# Mutations in a minibinder against a bacterial SCP2 domain

The target was a bacterial SCP2 domain-containing protein. Its site comprised a largely hydrophobic helical surface with adjoining strands and loops, against which the 73-residue binder laid two helices. All structures and binding outcomes here were computed, not measured.

Target sequence: MIAESKKAKPARDRNKPDVSGPQAARTCEELLRSMPYGFNPGAAGGLEAVYQFEVTGSESFTAHLQIAGGICTYHSGPAAKPDVIVKTPADVWLAVSKGEIDGQQAFMTGKYKVDGDISLLLRLKSIFSG

Starting binder: MYQNFLYILAETIKKNLPKALKILKKKDKGDDDDEDFTDEELKNLKRFAKLFKKNYKRYFGGDDGDDEDMDED

Predicted structure:
Amino acid sequence: MIAESKKAKPARDRNKPDVSGPQAARTCEELLRSMPYGFNPGAAGGLEAVYQFEVTGSESFTAHLQIAGGICTYHSGPAAKPDVIVKTPADVWLAVSKGEIDGQQAFMTGKYKVDGDISLLLRLKSIFSG
Amino acid sequence: MYQNFLYILAETIKKNLPKALKILKKKDKGDDDDEDFTDEELKNLKRFAKLFKKNYKRYFGGDDGDDEDMDED
């Protein structure tokens, strides 16, 4: 019983990668560096927090986003006191961002991990509303 | 459709909060759970539940005795 372990190959059409623009070549570092441009200080409401990202695999780097004083800035390297840490292989980050794998599934199967004050992760959607 | 990973992460955390609370309330003595999760998924969800419990009082200001015994991970 070779259990078909792909539990959910929804009839999601044939994996046809619909990426043909230059954005398909983006790296995790480029994506993270661009996050401050989408920062919404009104939604942040005076938040002070440091979100650290530890990326491994085909890209290997650590960086953090610091939010304070109504601004968000990108910094290379680890923070002295990060409030929350996201640890992910670059390929997982990119695949989730492109919709190639399901982010909930990736989390549930341990493809990436979080540590620290996870309530700050709930704020990300409003703070970076675009 | 290209989506921001941070948005997806926020949604993932939100979807897993009820599951984490359910695990925290079971005291690990229930066996009728959610057979939909593999062993690895339950392990990861338990780790997430511990993180939520550890940070709950910081986020909501409540303090419930702090009886956590470090289970080394």

## Y7→F/R47→S

Binder Y7 lay against target K125, while binder R47 had no consistent partner. With Y7→F/R47→S, the predicted interaction was undisturbed, and the starting design was retained. F7 contacted target L124, K125 and F128, and S47 remained unengaged, although binder R58 lost its salt bridge to target D117. Neither the hydroxyl nor the arginine appeared essential.

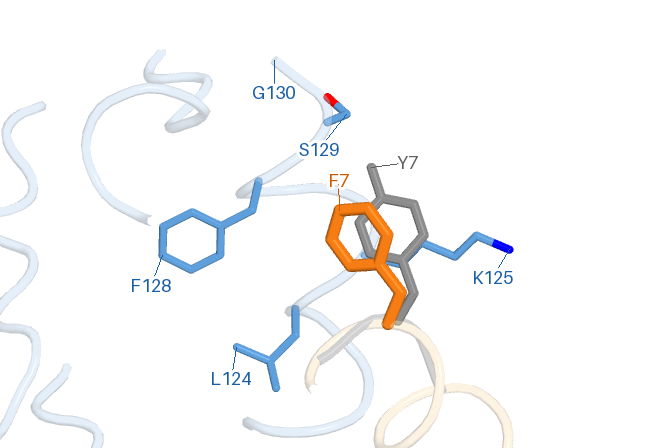
Y7→F near target L124, K125 and F128, with the old side chain gray, the new one orange and target residues blue. Throughout, dashed lines are the polar contacts of just the one model drawn; only those that persist from model to model count as bonds in the text.

## T12→K/N55→R

Binder T12 touched target Q104 and F107; binder N55 touched target D117 and hydrogen-bonded to the G116 backbone. After T12→K/N55→R, predicted affinity fell below that of the starting design. The candidate could not be placed reliably. Either long, charged side chain may have fitted poorly where a short one had sat.

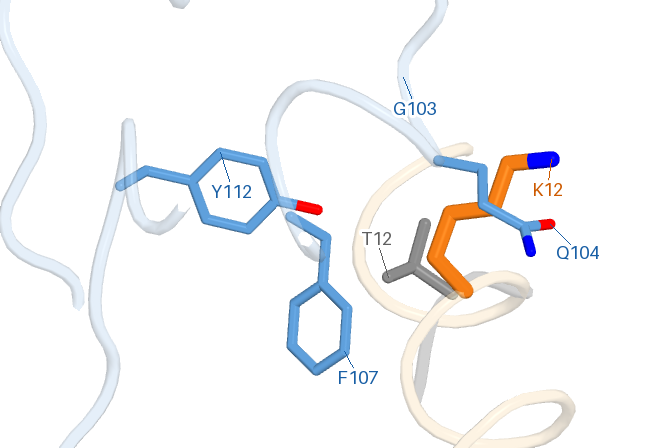
T12→K near target Q104, F107 and Y112.

## F48→L

Binder F48 rested on target F107 and I118. Introduced into this binder, F48→L was a predicted improvement and was carried forward. L48 kept both partners, although the bridge from binder R58 to target D117 disappeared. The contacts did not explain the gain, but leucine may have fitted this hydrophobic patch more comfortably than a rigid ring.

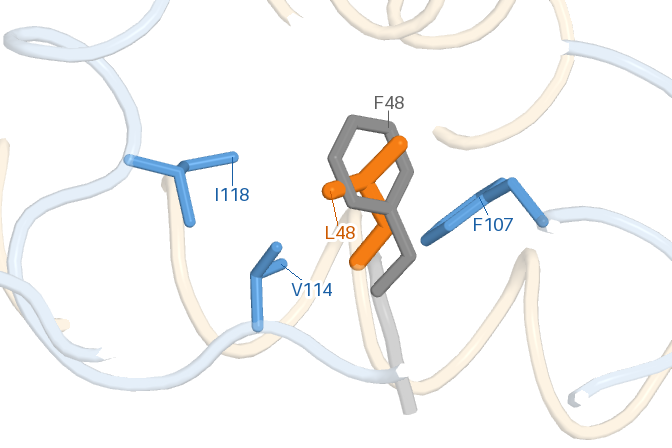
F48→L near target F107, V114 and I118.

## R47→Y/L48→A

Binder R47 only grazed target V114 and D115, whereas binder L48 covered target F107 and I118. Following R47→Y/L48→A, the binder was expected to bind far less tightly than the best design so far. No dependable binding arrangement emerged. Lost hydrophobic bulk at position 48 was a plausible cause, though the tyrosine may have contributed.

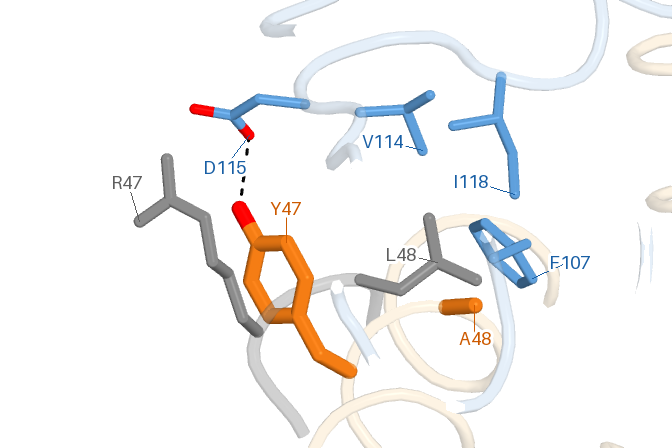
R47→Y/L48→A near target F107, V114, D115 and I118.

## E41→G

Binder E41 leaned on target M108. Predicted binding by the E41→G candidate trailed that of the best design so far. G41 scarcely reached M108, and despite new contacts elsewhere, binder K14 came close to the like-charged target K125. Glycine probably sacrificed both side-chain packing and helix stability.

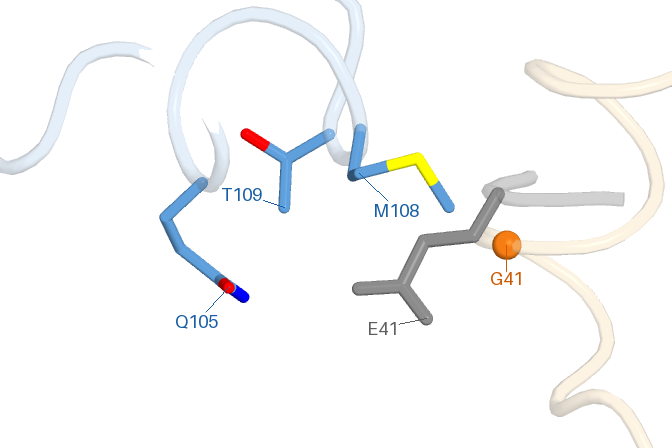
E41→G near target Q105, M108 and T109.

## Y2→P/N16→L

Binder Y2 now touched target R26 and K98, and binder N16 hydrogen-bonded to target Q104. Due to Y2→P/N16→L, the modelled interaction was reinforced, and both mutations were kept. P2 had no lasting contact, while L16 met target Q104, F107 and M108. Nearby contacts shifted, with binder F5 gaining target V86 and a backbone hydrogen bond to S97. Leucine's added hydrophobic coverage may have helped, but the pair left the credit uncertain.

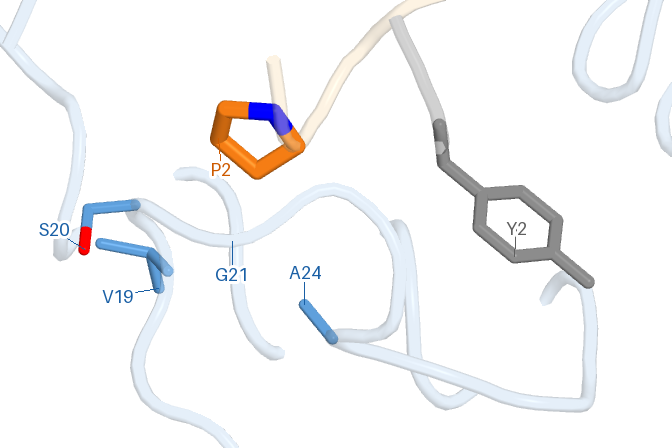
Y2→P near target V19, S20, G21 and A24, with the old binder laid onto the new pose.

## L16→E

Binder L16 spanned target Q104, F107 and M108. After L16→E, the binder showed a predicted loss in affinity relative to the best design so far. E16 hydrogen-bonded to Q104 and still touched M108, but relinquished F107, which binder I13 picked up. The polar bond apparently could not compensate for placing a charge beside hydrophobic residues.

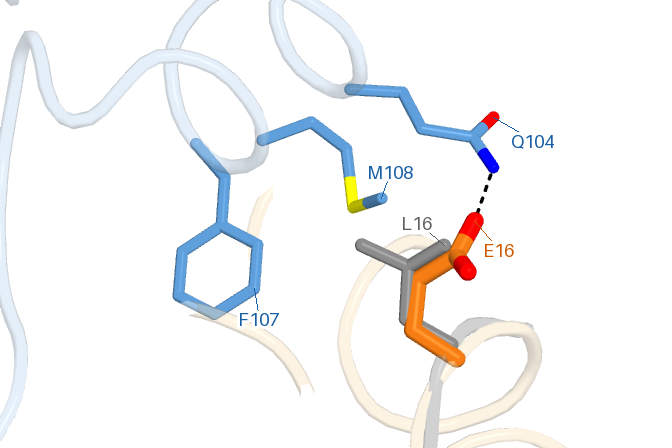
L16→E near target Q104, F107 and M108.

## E41→M

Binder E41 touched target M108 and, in the current design, hydrogen-bonded to target Q105. E41→M was a neutral change for predicted binding and was not adopted. M41 preserved the M108 contact without the hydrogen bond. Together with the glycine result, this suggested that reaching M108 mattered more than charge.

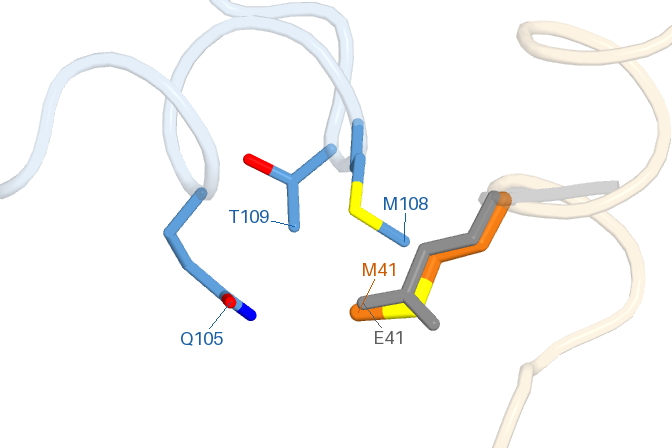
E41→M near target Q105, M108 and T109.

## L48→S

Binder L48 sat against target F107 and I118. Following L48→S, the binder was predicted to bind much less tightly than the best design so far. S48 made only marginal contact with either residue. A small polar side chain probably left the patch unfilled, consistent with the earlier candidate carrying alanine here.

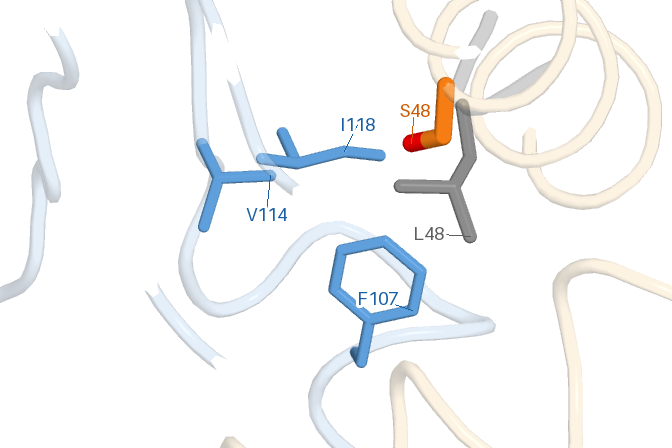
L48→S near target F107, V114 and I118.

## Y7→F/L51→Q

Binder Y7 touched target K125 and hydrogen-bonded to the F128 backbone; binder L51 contacted target V114, D115 and I118. Computed binding by the Y7→F/L51→Q candidate resembled that of the best design so far, which stood. F7 again met target L124, K125 and F128, while Q51 kept I118 and hydrogen-bonded to D115. Position 51, between polar and hydrophobic target residues, seemed to accept either chemistry.

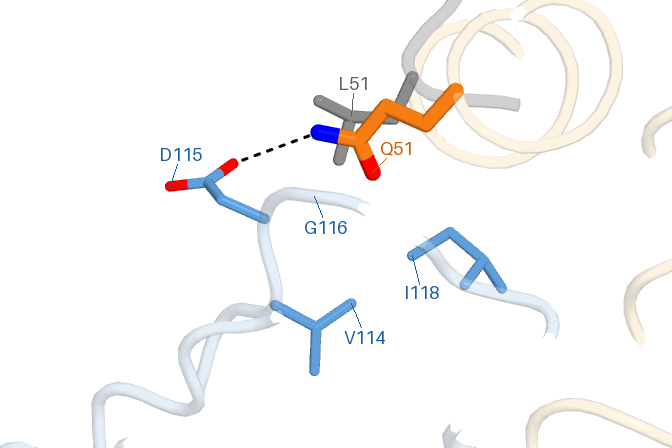
L51→Q near target V114, D115 and I118.

## A10→K/L45→T

Binder A10 adjoined target K125, and binder L45 touched target M108. Due to A10→K/L45→T, the predicted interaction was severely undermined. The candidate's position on the target was uncertain. Lysine may have crowded the interface and repelled K125, while threonine may have weakened helix and packing; their effects were not separated.

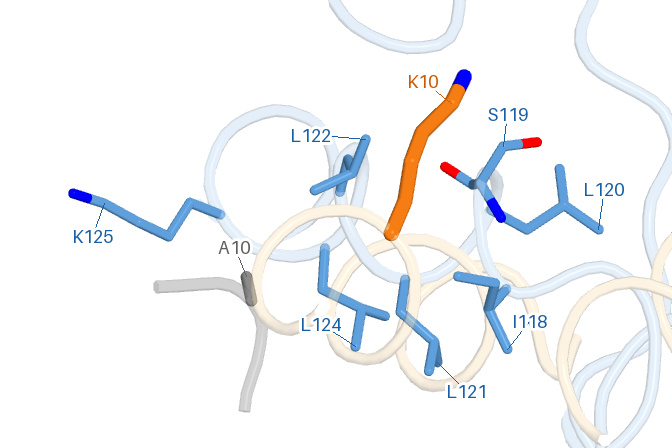
A10→K near target L121, L124 and K125, with the variant laid onto the earlier design's pose.

## N4→P

Binder N4 touched target S97 and hydrogen-bonded to its backbone. After N4→P, predicted affinity was on a par with that of the best design so far, which was retained. P4 stayed against S97 without the bond. Proline was probably tolerated because it lay at the start of the helix.

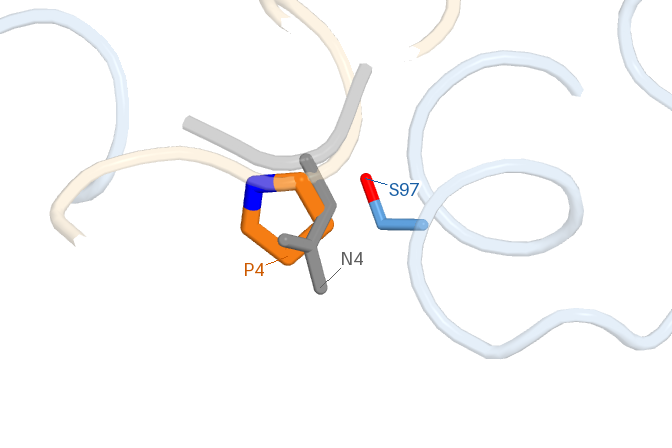
N4→P near target S97.

## N44→D

Binder N44 hydrogen-bonded to the backbone of target M108. Introduced into this binder, N44→D was a major setback for predicted binding. D44 merely brushed target F107, M108 and G110. Asparagine's amide can donate a hydrogen bond to a backbone carbonyl, whereas charged aspartate cannot, which likely explained the loss despite their similar shapes.

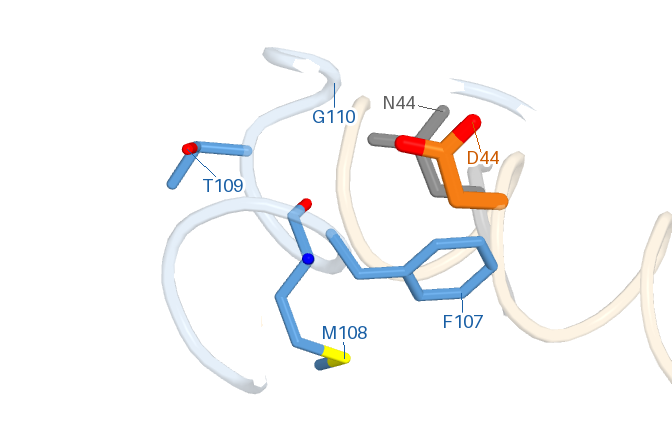
N44→D near target F107, M108 and G110.

## F37→Y

Binder F37, in the loop between the helices, rested on target M108. Following F37→Y, the binder was expected to bind about as tightly as the best design so far, and the mutation was set aside. Y37 kept the contact, suggesting that the ring served equally well with a hydroxyl.

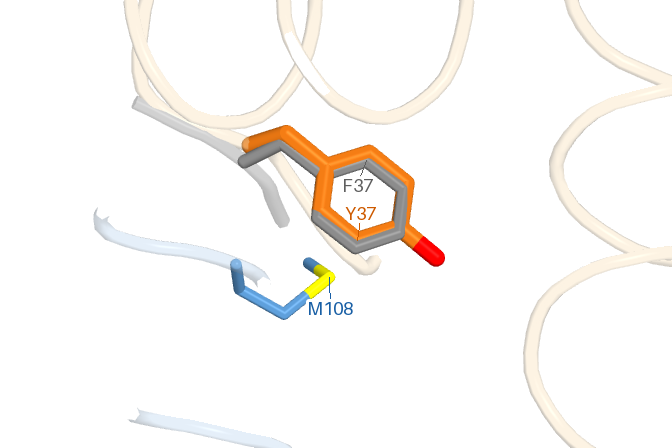
F37→Y near target M108.

## L16→A

Binder L16 lay across target Q104, F107 and M108. Predicted binding by the L16→A candidate fell short of that of the best design so far. A16 hardly reached Q104 and F107 and lost M108, although binder I13 again picked up F107. Alongside the glutamate result, this implied a need for both size and hydrophobicity.

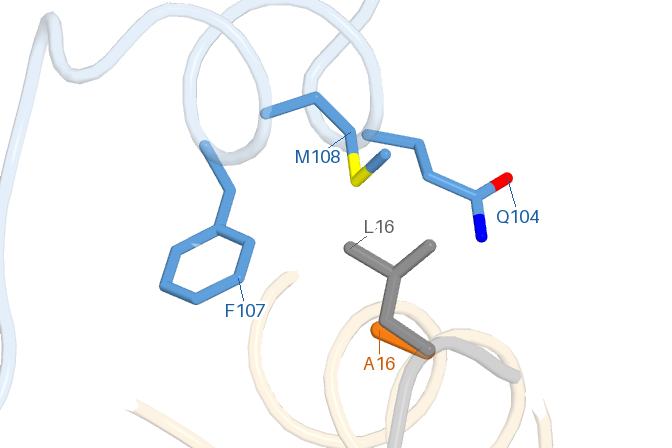
L16→A near target Q104, F107 and M108.

## F52→L

Binder F52 contacted target I118. Due to F52→L, the modelled interaction was weakened relative to the best design so far. L52 only skimmed I118. The substitution favored at position 48 thus did not transfer, probably because position 52 needed the ring's longer reach.

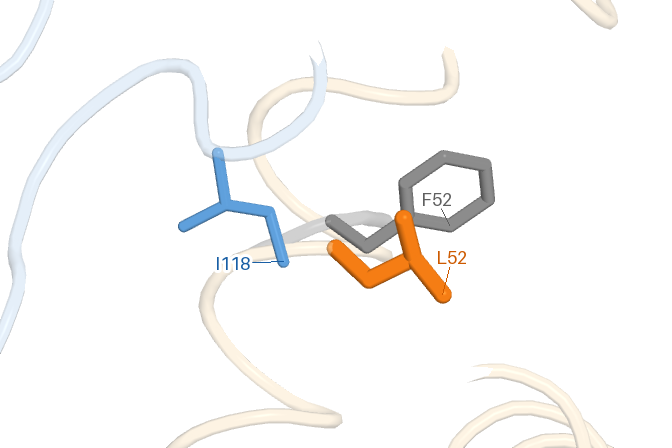
F52→L near target I118.

## F5→I/N44→L

Binder F5 nestled among target V86, W93, V96 and Y112, with a backbone hydrogen bond to S97; binder N44 bonded to the target M108 backbone. After F5→I/N44→L, the binder showed a large predicted loss in affinity. I5 retained only W93, and L44 touched M108 without hydrogen bonding. Both losses may have mattered, but the aspartate result suggested that losing the bond at position 44 could suffice.

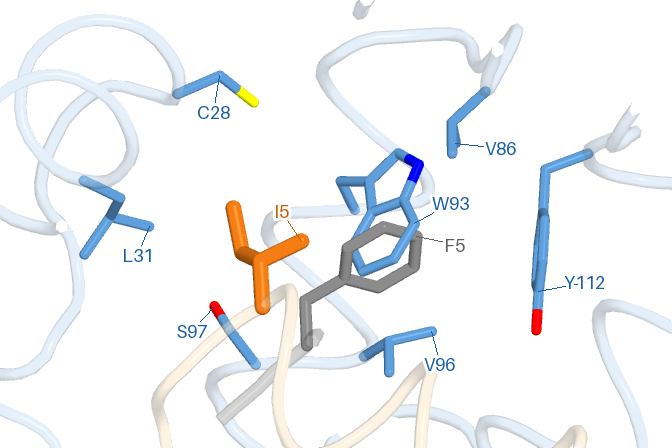
F5→I near target V86, W93, V96, S97 and Y112.

## M1→Q/L6→A

Binder M1 had no regular partner, while binder L6 contacted target M35, F53 and L124. Together, M1→Q/L6→A improved predicted binding over the best design so far and were carried forward. Q1 grazed target K16, A6 kept only target L124, and binder E11 lost its packing against target K125. The contacts did not explain the gain; alanine may have relieved crowding, but neither mutation was tested alone.

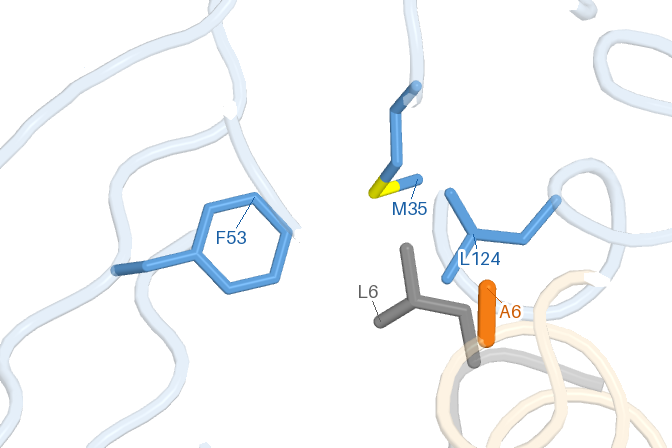
L6→A near target M35, F53 and L124.

## What the target favors

The best design overall carried M1→Q/Y2→P/L6→A/N16→L/F48→L. It was predicted to bind far better than the starting design, with a confidently modelled interface.

Final binder: QPQNFAYILAETIKKLLPKALKILKKKDKGDDDDEDFTDEELKNLKRLAKLFKKNYKRYFGGDDGDDEDMDED

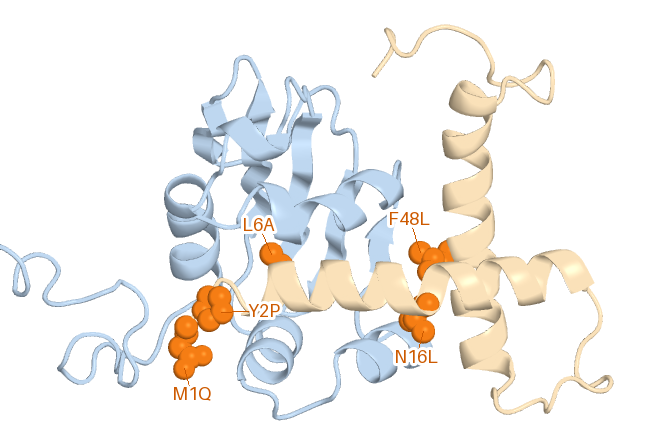
The final complex, with the target pale blue, the binder pale orange and side chains differing from the start as orange spheres.

The predictions favored hydrophobic coverage of target F107, M108 and I118, with size matched to each binder position: leucine at 16 and 48, phenylalanine at 52, and a long side chain at 41. They strongly favored binder N44, hydrogen-bonded to the target M108 backbone. In the first helix, binder F5 met target W93 and V96, while binder L9 and I13, never mutated, contacted target L121. Salt bridges joined binder E11 to target K125 and binder R58 to target D117, though the latter appeared dispensable.

Binder positions 4, 7, 37 and 51 tolerated the substitutions tried. The predictions disfavored small residues at 16, 41 and 48, acidic residues at 16 and 44, and leucine at 52. Long basic residues at 10, 12 and 55, threonine at 45 and isoleucine at 5 also warranted caution, although each was tested only in a pair.